# Refining a nanobody against a Pam3 gp18 domain protein

The starting design is a nanobody modelled against a cyanophage baseplate Pam3 plug gp18 domain-containing protein from Gammaproteobacteria. Nothing here is measured in a laboratory: both structures and effects are computed.

Target: MKRIPISSEPLQEQSFDFAGRRLRLTLRYNSIGDHWAFDLLDESDNTWLAQGLTLVVGVPMLWRSTLPFFLWLDDLSGVGLDPMGGKDMGSRCLLYIGEKSEVQP

Starting nanobody, numbered sequentially along the chain: QLQLVETGGGLVKPGGSLRLSCVVSGFTLSEYYMAWVRQAPGKELEWVSSIISEDGSTYYEDSVKGRFTISTDNAKNTLYLQMSSLKPEDTAVYYCARGDFGNIGRRYSHWGQGTQVTVSS

Predicted starting complex, target first:
């Protein structure tokens, strides 16, 4: 799996190459709901792969999609806590992208 | 055979320093997350610090930032925790733990036996 460098900025966006695609990831913090969401665009054909999906710790996001990859939000504390208070992204919580074929359930 | 062995614990006065070591065998540090996790008497496990040996990135629990430093020596297959400005609330058993990257489920799968750190006047 590959780590996606992130921060606690409430709106952040980056592009990177993965699995033969140029991807654009947008992260948004909802201060009212105290949660994070992501959008994922395949820039090579302008196809939205995900829009407004909630980031949760310990659940392989996009796993049940037809995509060959998934996102994983890790909690370094080891107890499975979602990012809270707008501070945990890029510190206690780290984001990864991985190919489904390289990971065992 | 996979092993993690912590050493370097002991009794120290407030404001003092200790360096903990974790010698690993049976795996290469650079392929895994490594962490220090502690348990104070009567309390739950508390994550202290992690290092991503791949790129050397380090992460700390807020109460130890600026006082503790996690590092590795890949040639010695050893993980360190340098502790300074120690406080009584740092009193705990300190465990070295290995995190398996890409494993859906348990964050830390392998643990050492722990080393006791006691901060007391």
């Amino acid at each position: 799996m590959k780590r996606i460098p992130i921060s606690s900025e409430p709106l952040q966006e980056q592009s990177f190459d993965f699995a033969g695609r140029r991807l654009r990831l947008t992260l948004r913090y909802n201060s009212i709901g105290d949660h994070w969401a992501f959008d994922l665009l395949d820039e090579s054909d302008n196809t939205w792969l995900a829009q407004g999906l909630t980031l949760v710790v310990g659940v392989p996001m996009l796993w049940r999609s037809t995509l060959p990859f998934f996102l994983w939000l890790d909690d370094l504390s080891g107890v499975g806590l979602d990012p809270m208070g707008g501070k945990d992204m890029g510190s206690r919580c780290l984001l990864y992208i991985g190919e489904k074929s390289e990971v065992q359930p | 055979q996979l092993q993690l062995v912590e050493t370097g614990g002991g009794l120290v006065k407030p404001g003092g320093s200790l360096r903990l070591s974790c010698v690993v065998s049976g795996f290469t540090l650079s392929e895994y997350y490594m962490a220090w996790v502690r348990q104070a008497p009567g309390k739950e496990l508390e994550w202290v610090s992690s290092i991503i040996s791949e790129d050397g990135s380090t992460y700390y629990e807020d109460s130890v930032k600026g006082r503790f430093t996690i590092s590795t020596d890949n040639a010695k297959n050893t993980l360190y925790l340098q502790m300074s400005s120690l406080k009584p609330e740092d009193t705990a058993v300190y465990y070295c733990a290995r995190g398996d990257f890409g494993n859906i489920g348990r964050r830390y799968s392998h643990w050492g036996q722990g080393t006791q750190v006691t901060v007391s006047s």

Binder Y33, W47, S50 and Y59 gather around target loop residue L76, whose backbone hydrogen-bonds to binder Y108. From CDR2, D55, S57 and Y59 engage target R3. In CDR3, F101 rests on target Y96, I104 meets target W72 and V103, and R107 forms a salt bridge with target D74. Each step starts from the best design so far, called the baseline.

## 1. E31->I and G105->L

Binder E31, in CDR1, has no lasting target contact, while G105, in CDR3, grazes target W72. The pair underperforms in silico and is dropped. No reliable pose emerges, but leucine may crowd a spot suited to glycine.

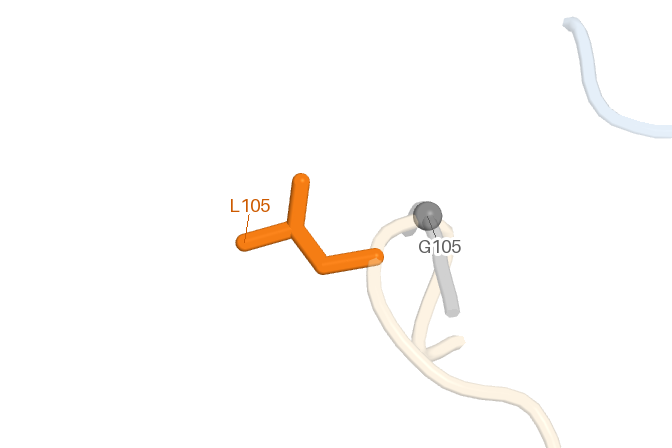
Binder G105->L, with the old side chain gray and the new orange; target residues, blue elsewhere, are too distant to draw. Only one of the repeated predictions is pictured each time, with dashes for its possible hydrogen bonds; only those that persist from model to model count as bonds in the text.

## 2. G102->Y and S109->T

In CDR3, G102 brushes target M1 and V103, and S109 makes no persistent contact. This variant comes out ahead in the prediction and becomes the baseline. Y102 adds light contacts with target E102 and Q104, while T109 stays unengaged. Tyrosine's longer reach may help, although neither replacement is tested alone.

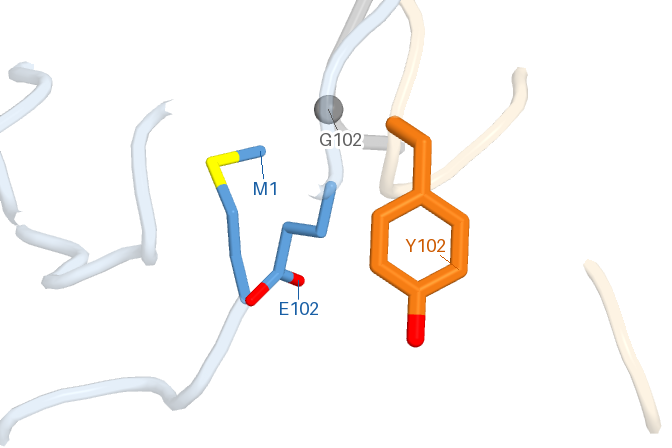
Binder G102->Y beside target M1 and E102.

## 3. Y102->D and G105->L

Binder Y102 skims target M1 and E102 through Q104; G105 now has no stable partner. The replacements are computed to be strongly unfavorable, and the pose becomes uncertain. Aspartate could repel target E102, and leucine could restrict the loop.

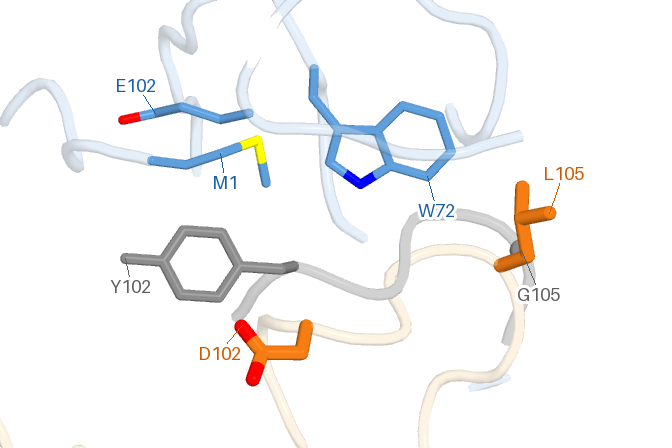
Binder Y102->D and G105->L with target M1, W72 and E102.

## 4. Y59->W and Y102->D

Binder Y59 hydrogen-bonds to target R3 and lies against L76, S91 and L94, whereas binder Y102 touches only lightly. The variant falls far behind in the prediction, without a dependable pose. Tryptophan may be too bulky here, but the aspartate shared with step 3 could also be responsible.

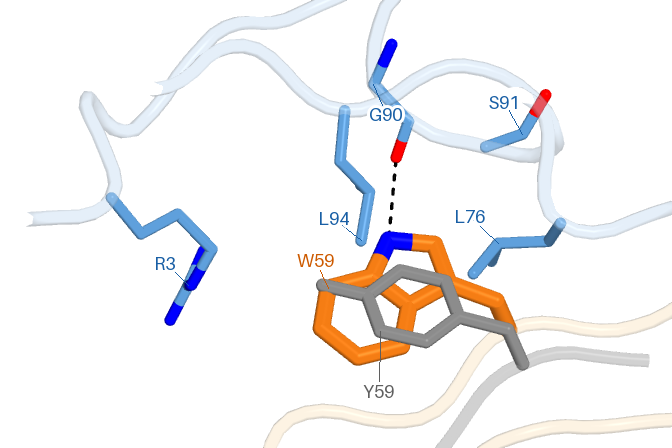
Binder Y59->W among target R3, L76, S91 and L94.

## 5. R107->V and Y108->F

Binder R107 pairs with target D74 and leans on G78, and binder Y108 bonds to the target L76 backbone. Replacing both is expected to reduce affinity sharply. The complex cannot be placed reliably, plausibly because valine lacks the charge and phenylalanine the hydroxyl for these polar contacts.

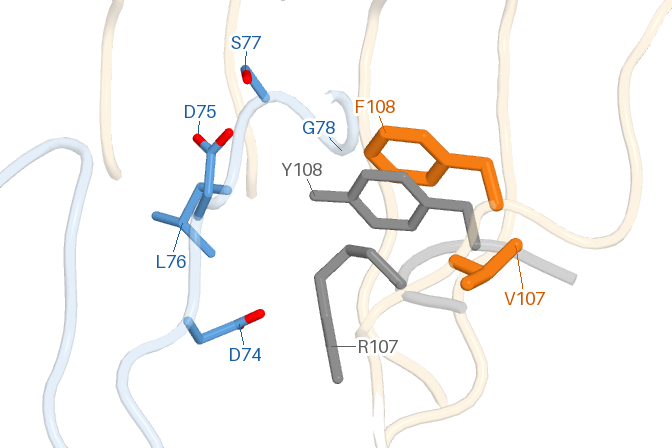
Binder R107->V and Y108->F along target D74 through G78.

## 6. I52->W and Y59->Q

Both CDR2 residues touch target L94, and Y59 also reaches target R3, L76 and S91. The combination is predicted to be very harmful and yields no trustworthy pose. Glutamine probably covers the leucines poorly, while tryptophan may overfill the space beside them.

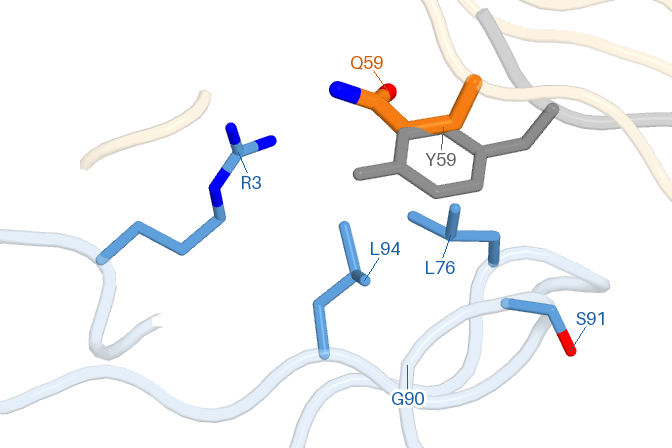
Binder Y59->Q near target R3, L76, S91 and L94.

## 7. Y102->E and R107->P

Binder Y102 sits lightly against target E102, and binder R107 bridges to target D74. In silico, the variant underperforms badly, and its contacts are unresolved. Both replacements make CDR3 more negative opposite acidic target residues, a likely cost, and proline may also distort the loop.

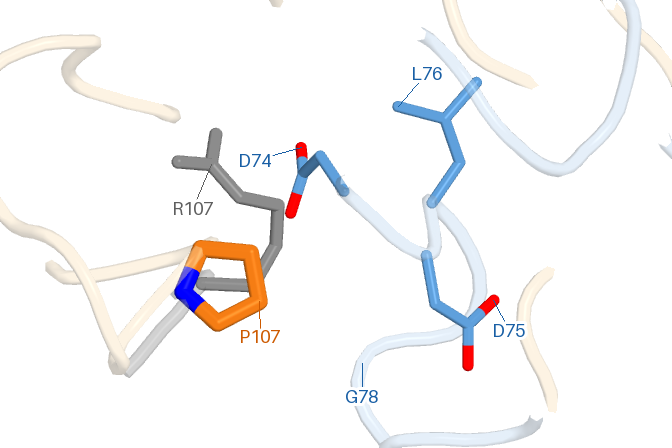
Binder R107->P opposite target D74, D75, L76 and G78.

## 8. E54->I and S57->D

In CDR2, E54 grazes target R3 and S57 hydrogen-bonds to it. The pair is predicted to be harmless but no improvement, so the baseline stays. D57 forms a salt bridge with target R3, I54 has no lasting contact, and binder I104 loses its contact with target M1. Gains and losses may cancel.

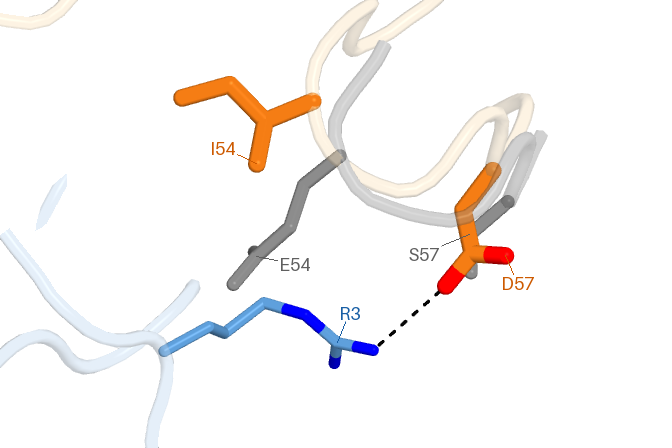
Binder E54->I and S57->D beside target R3.

## 9. S57->T and I104->V

Binder S57 bonds to target R3, while I104 nestles among target M1, F70, W72 and V103. These conservative replacements are computed to be highly unfavorable, leaving no credible pose. Valine may underfill the hydrophobic patch, or threonine's extra methyl may disturb CDR2.

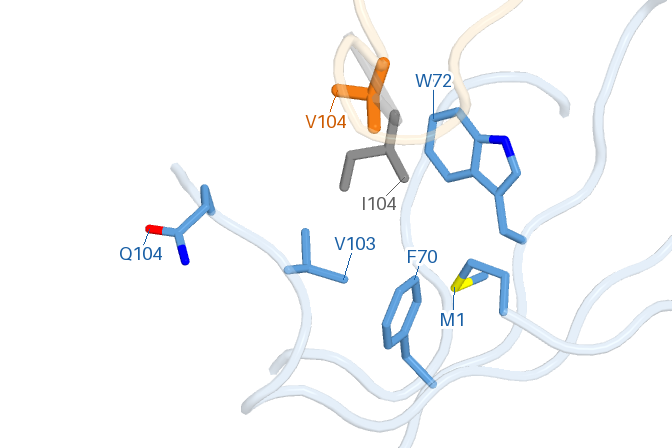
Binder I104->V among target M1, F70, W72 and V103.

## 10. D55->R and Y102->K

Binder D55 forms a salt bridge with target R3, and Y102 brushes the target's terminal segments. The variant comes out behind in the prediction, with uncertain placement. Arginine would face a like charge at target R3, which may outweigh any attraction between lysine and target E102.

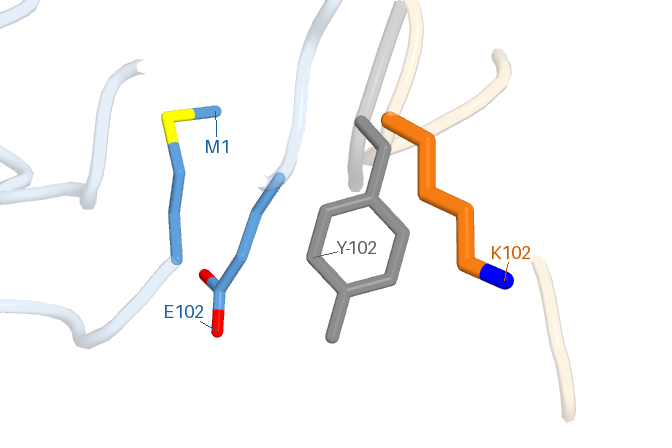
Binder Y102->K near target M1 and E102.

## 11. D55->Y and S57->Y

Binder D55 and S57 hold target R3 through a salt bridge and a hydrogen bond. A large loss of affinity is expected from the two tyrosines. No pose is well defined; removing the charge and adding two rings probably disrupts this polar site.

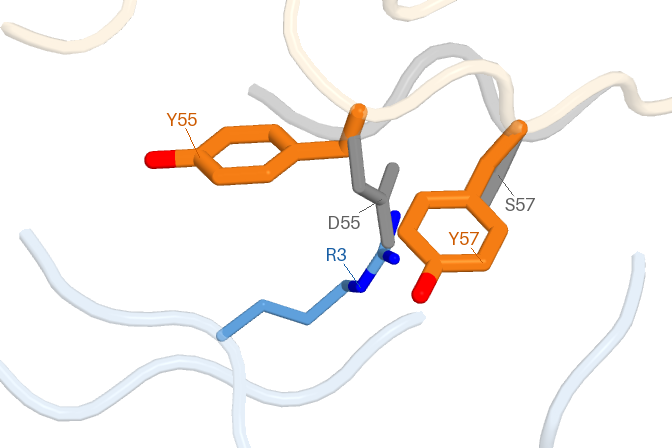
Binder D55->Y and S57->Y near target R3, with the designs superimposed.

## 12. Y59->V and R107->D

Binder Y59 spans target R3, L76, S91 and L94, and binder R107 pairs with target D74. The prediction puts this variant far behind, with no settled pose. Valine likely leaves the leucines less covered, and aspartate would repel target D74.

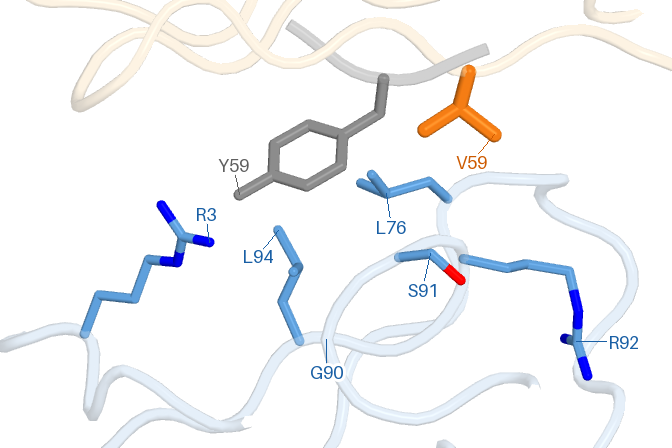
Binder Y59->V with target R3, L76, S91 and L94.

## 13. L29->E and S30->N

Neither CDR1 residue touches the target consistently. The variant outperforms the baseline in silico, and both replacements carry forward. E29 and N30 also lack lasting contacts, so the interface does not explain the gain.

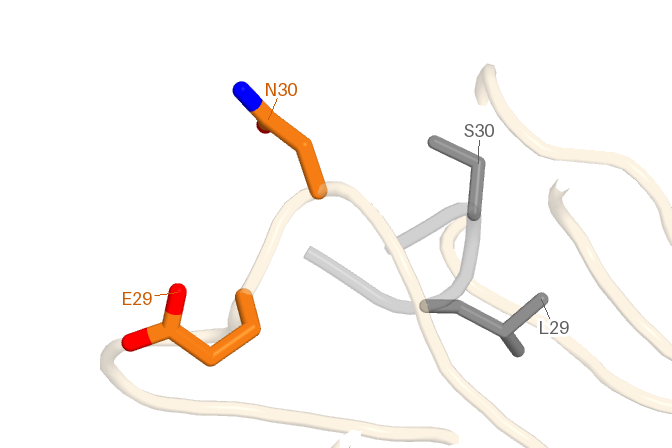
Binder L29->E and S30->N, with the designs superimposed and no target residue close enough to draw.

## 14. Y33->M and Y59->H

In the current baseline, CDR1 residue Y33 hydrogen-bonds to target D74 and Y96 and touches L76. Binder Y59 lies on target L76, S91 and L94. The pair is predicted to be helpful and sets a new baseline.

M33 and H59 both retain target L76, and H59 also keeps target L94. Binder S57 loses its bond to target R3, but binder N103 now meets target Q104, G105 forms a backbone hydrogen bond with it, and Y108 gains contact with target S77. The smaller side chains may let CDR3 settle closer to the target.

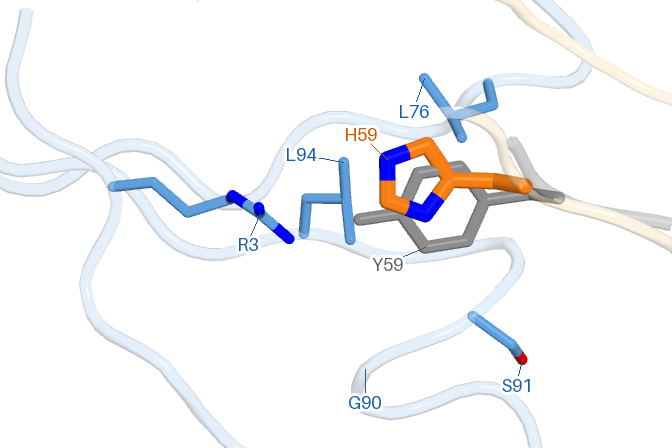
Binder Y59->H among target R3, L76, S91 and L94.

## 15. M33->Y and G99->T

Binder M33 rests on target L76, while G99, in CDR3, has no regular contact. This step is computed to be very unfavorable and gives no reliable pose. Earlier baselines accommodate tyrosine at 33, so threonine may strain CDR3, though the effects cannot be separated.

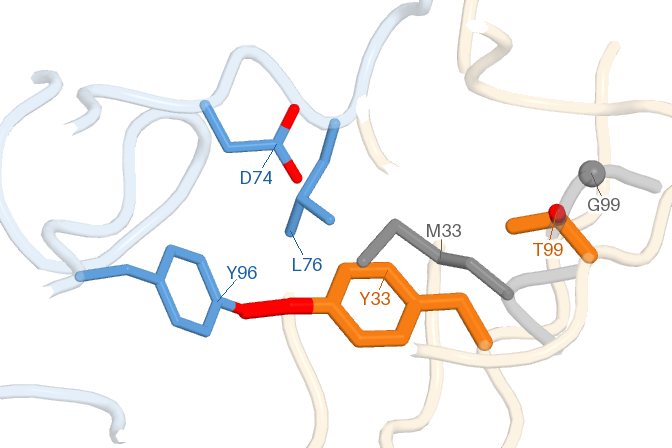
Binder M33->Y and G99->T with target D74, L76 and Y96.

## 16. Y102->R and N103->D

Binder Y102 now lies against target E102 and shares a backbone hydrogen bond with target Q104, which binder N103 also contacts. The variant underperforms in silico. Both new residues merely graze the target, G105 loses its bond to target Q104, and R107 no longer presses against target D74. This suggests a loosened CDR3.

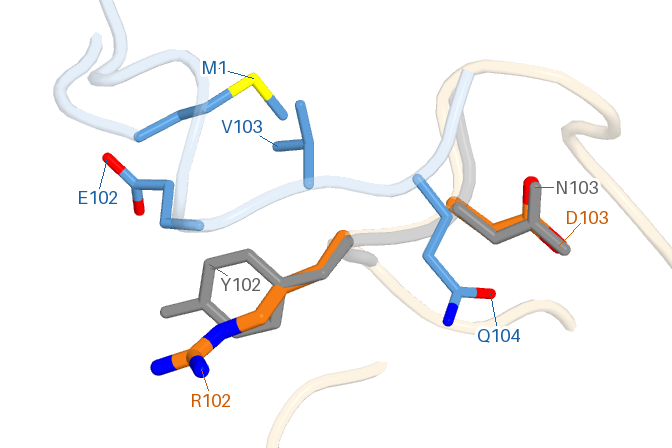
Binder Y102->R and N103->D beside target M1 and E102 through Q104.

## 17. M33->Y and G105->L

Binder M33 touches target L76, and G105 pairs its backbone with target Q104. The replacements are predicted to be strongly harmful. Y33 regains hydrogen bonds to target D74 and Y96, but L105 only brushes target P105, and binder residues 102 through 105 lose their hold on target Q104. The restored bonds apparently cannot offset that loss.

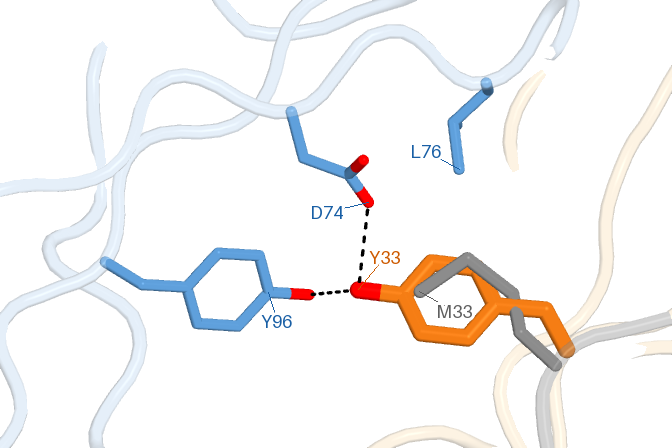
Binder M33->Y near target D74, L76 and Y96.

## What the predictions favor

The best design comes from step 14 and far outperforms the start in silico. It carries L29->E, S30->N, Y33->M, Y59->H, G102->Y and S109->T.

Final nanobody: QLQLVETGGGLVKPGGSLRLSCVVSGFTENEYMMAWVRQAPGKELEWVSSIISEDGSTHYEDSVKGRFTISTDNAKNTLYLQMSSLKPEDTAVYYCARGDFYNIGRRYTHWGQGTQVTVSS

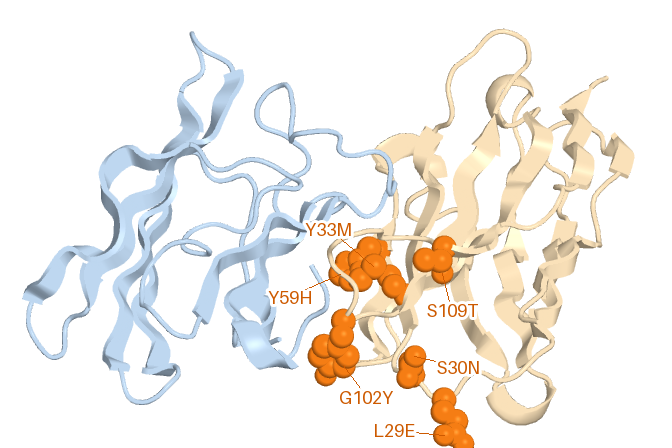
The final complex, with the target pale blue, the binder pale orange and side chains that differ from the start as orange spheres.

Because replacements come in pairs, preferences at single positions remain inferences. The predictions favor enclosing target L76 with binder M33, W47, S50, H59 and Y108, the last also bonding to its backbone. They favor an aromatic residue at binder 101 against target M1 and Y96, and isoleucine at binder 104 against the patch around target F70 and W72. Complementary charges flank these contacts: an acid at binder 55 for target R3, and arginine at binder 107 for target D74. Binder Y102, I104 and G105 add backbone hydrogen bonds to target Q104.

The predictions disfavor variants that remove either salt bridge, put a charge at binder 102, or enlarge binder G99 or G105. At binder 59, they favor a single ring, histidine or tyrosine, over tryptophan, glutamine or valine.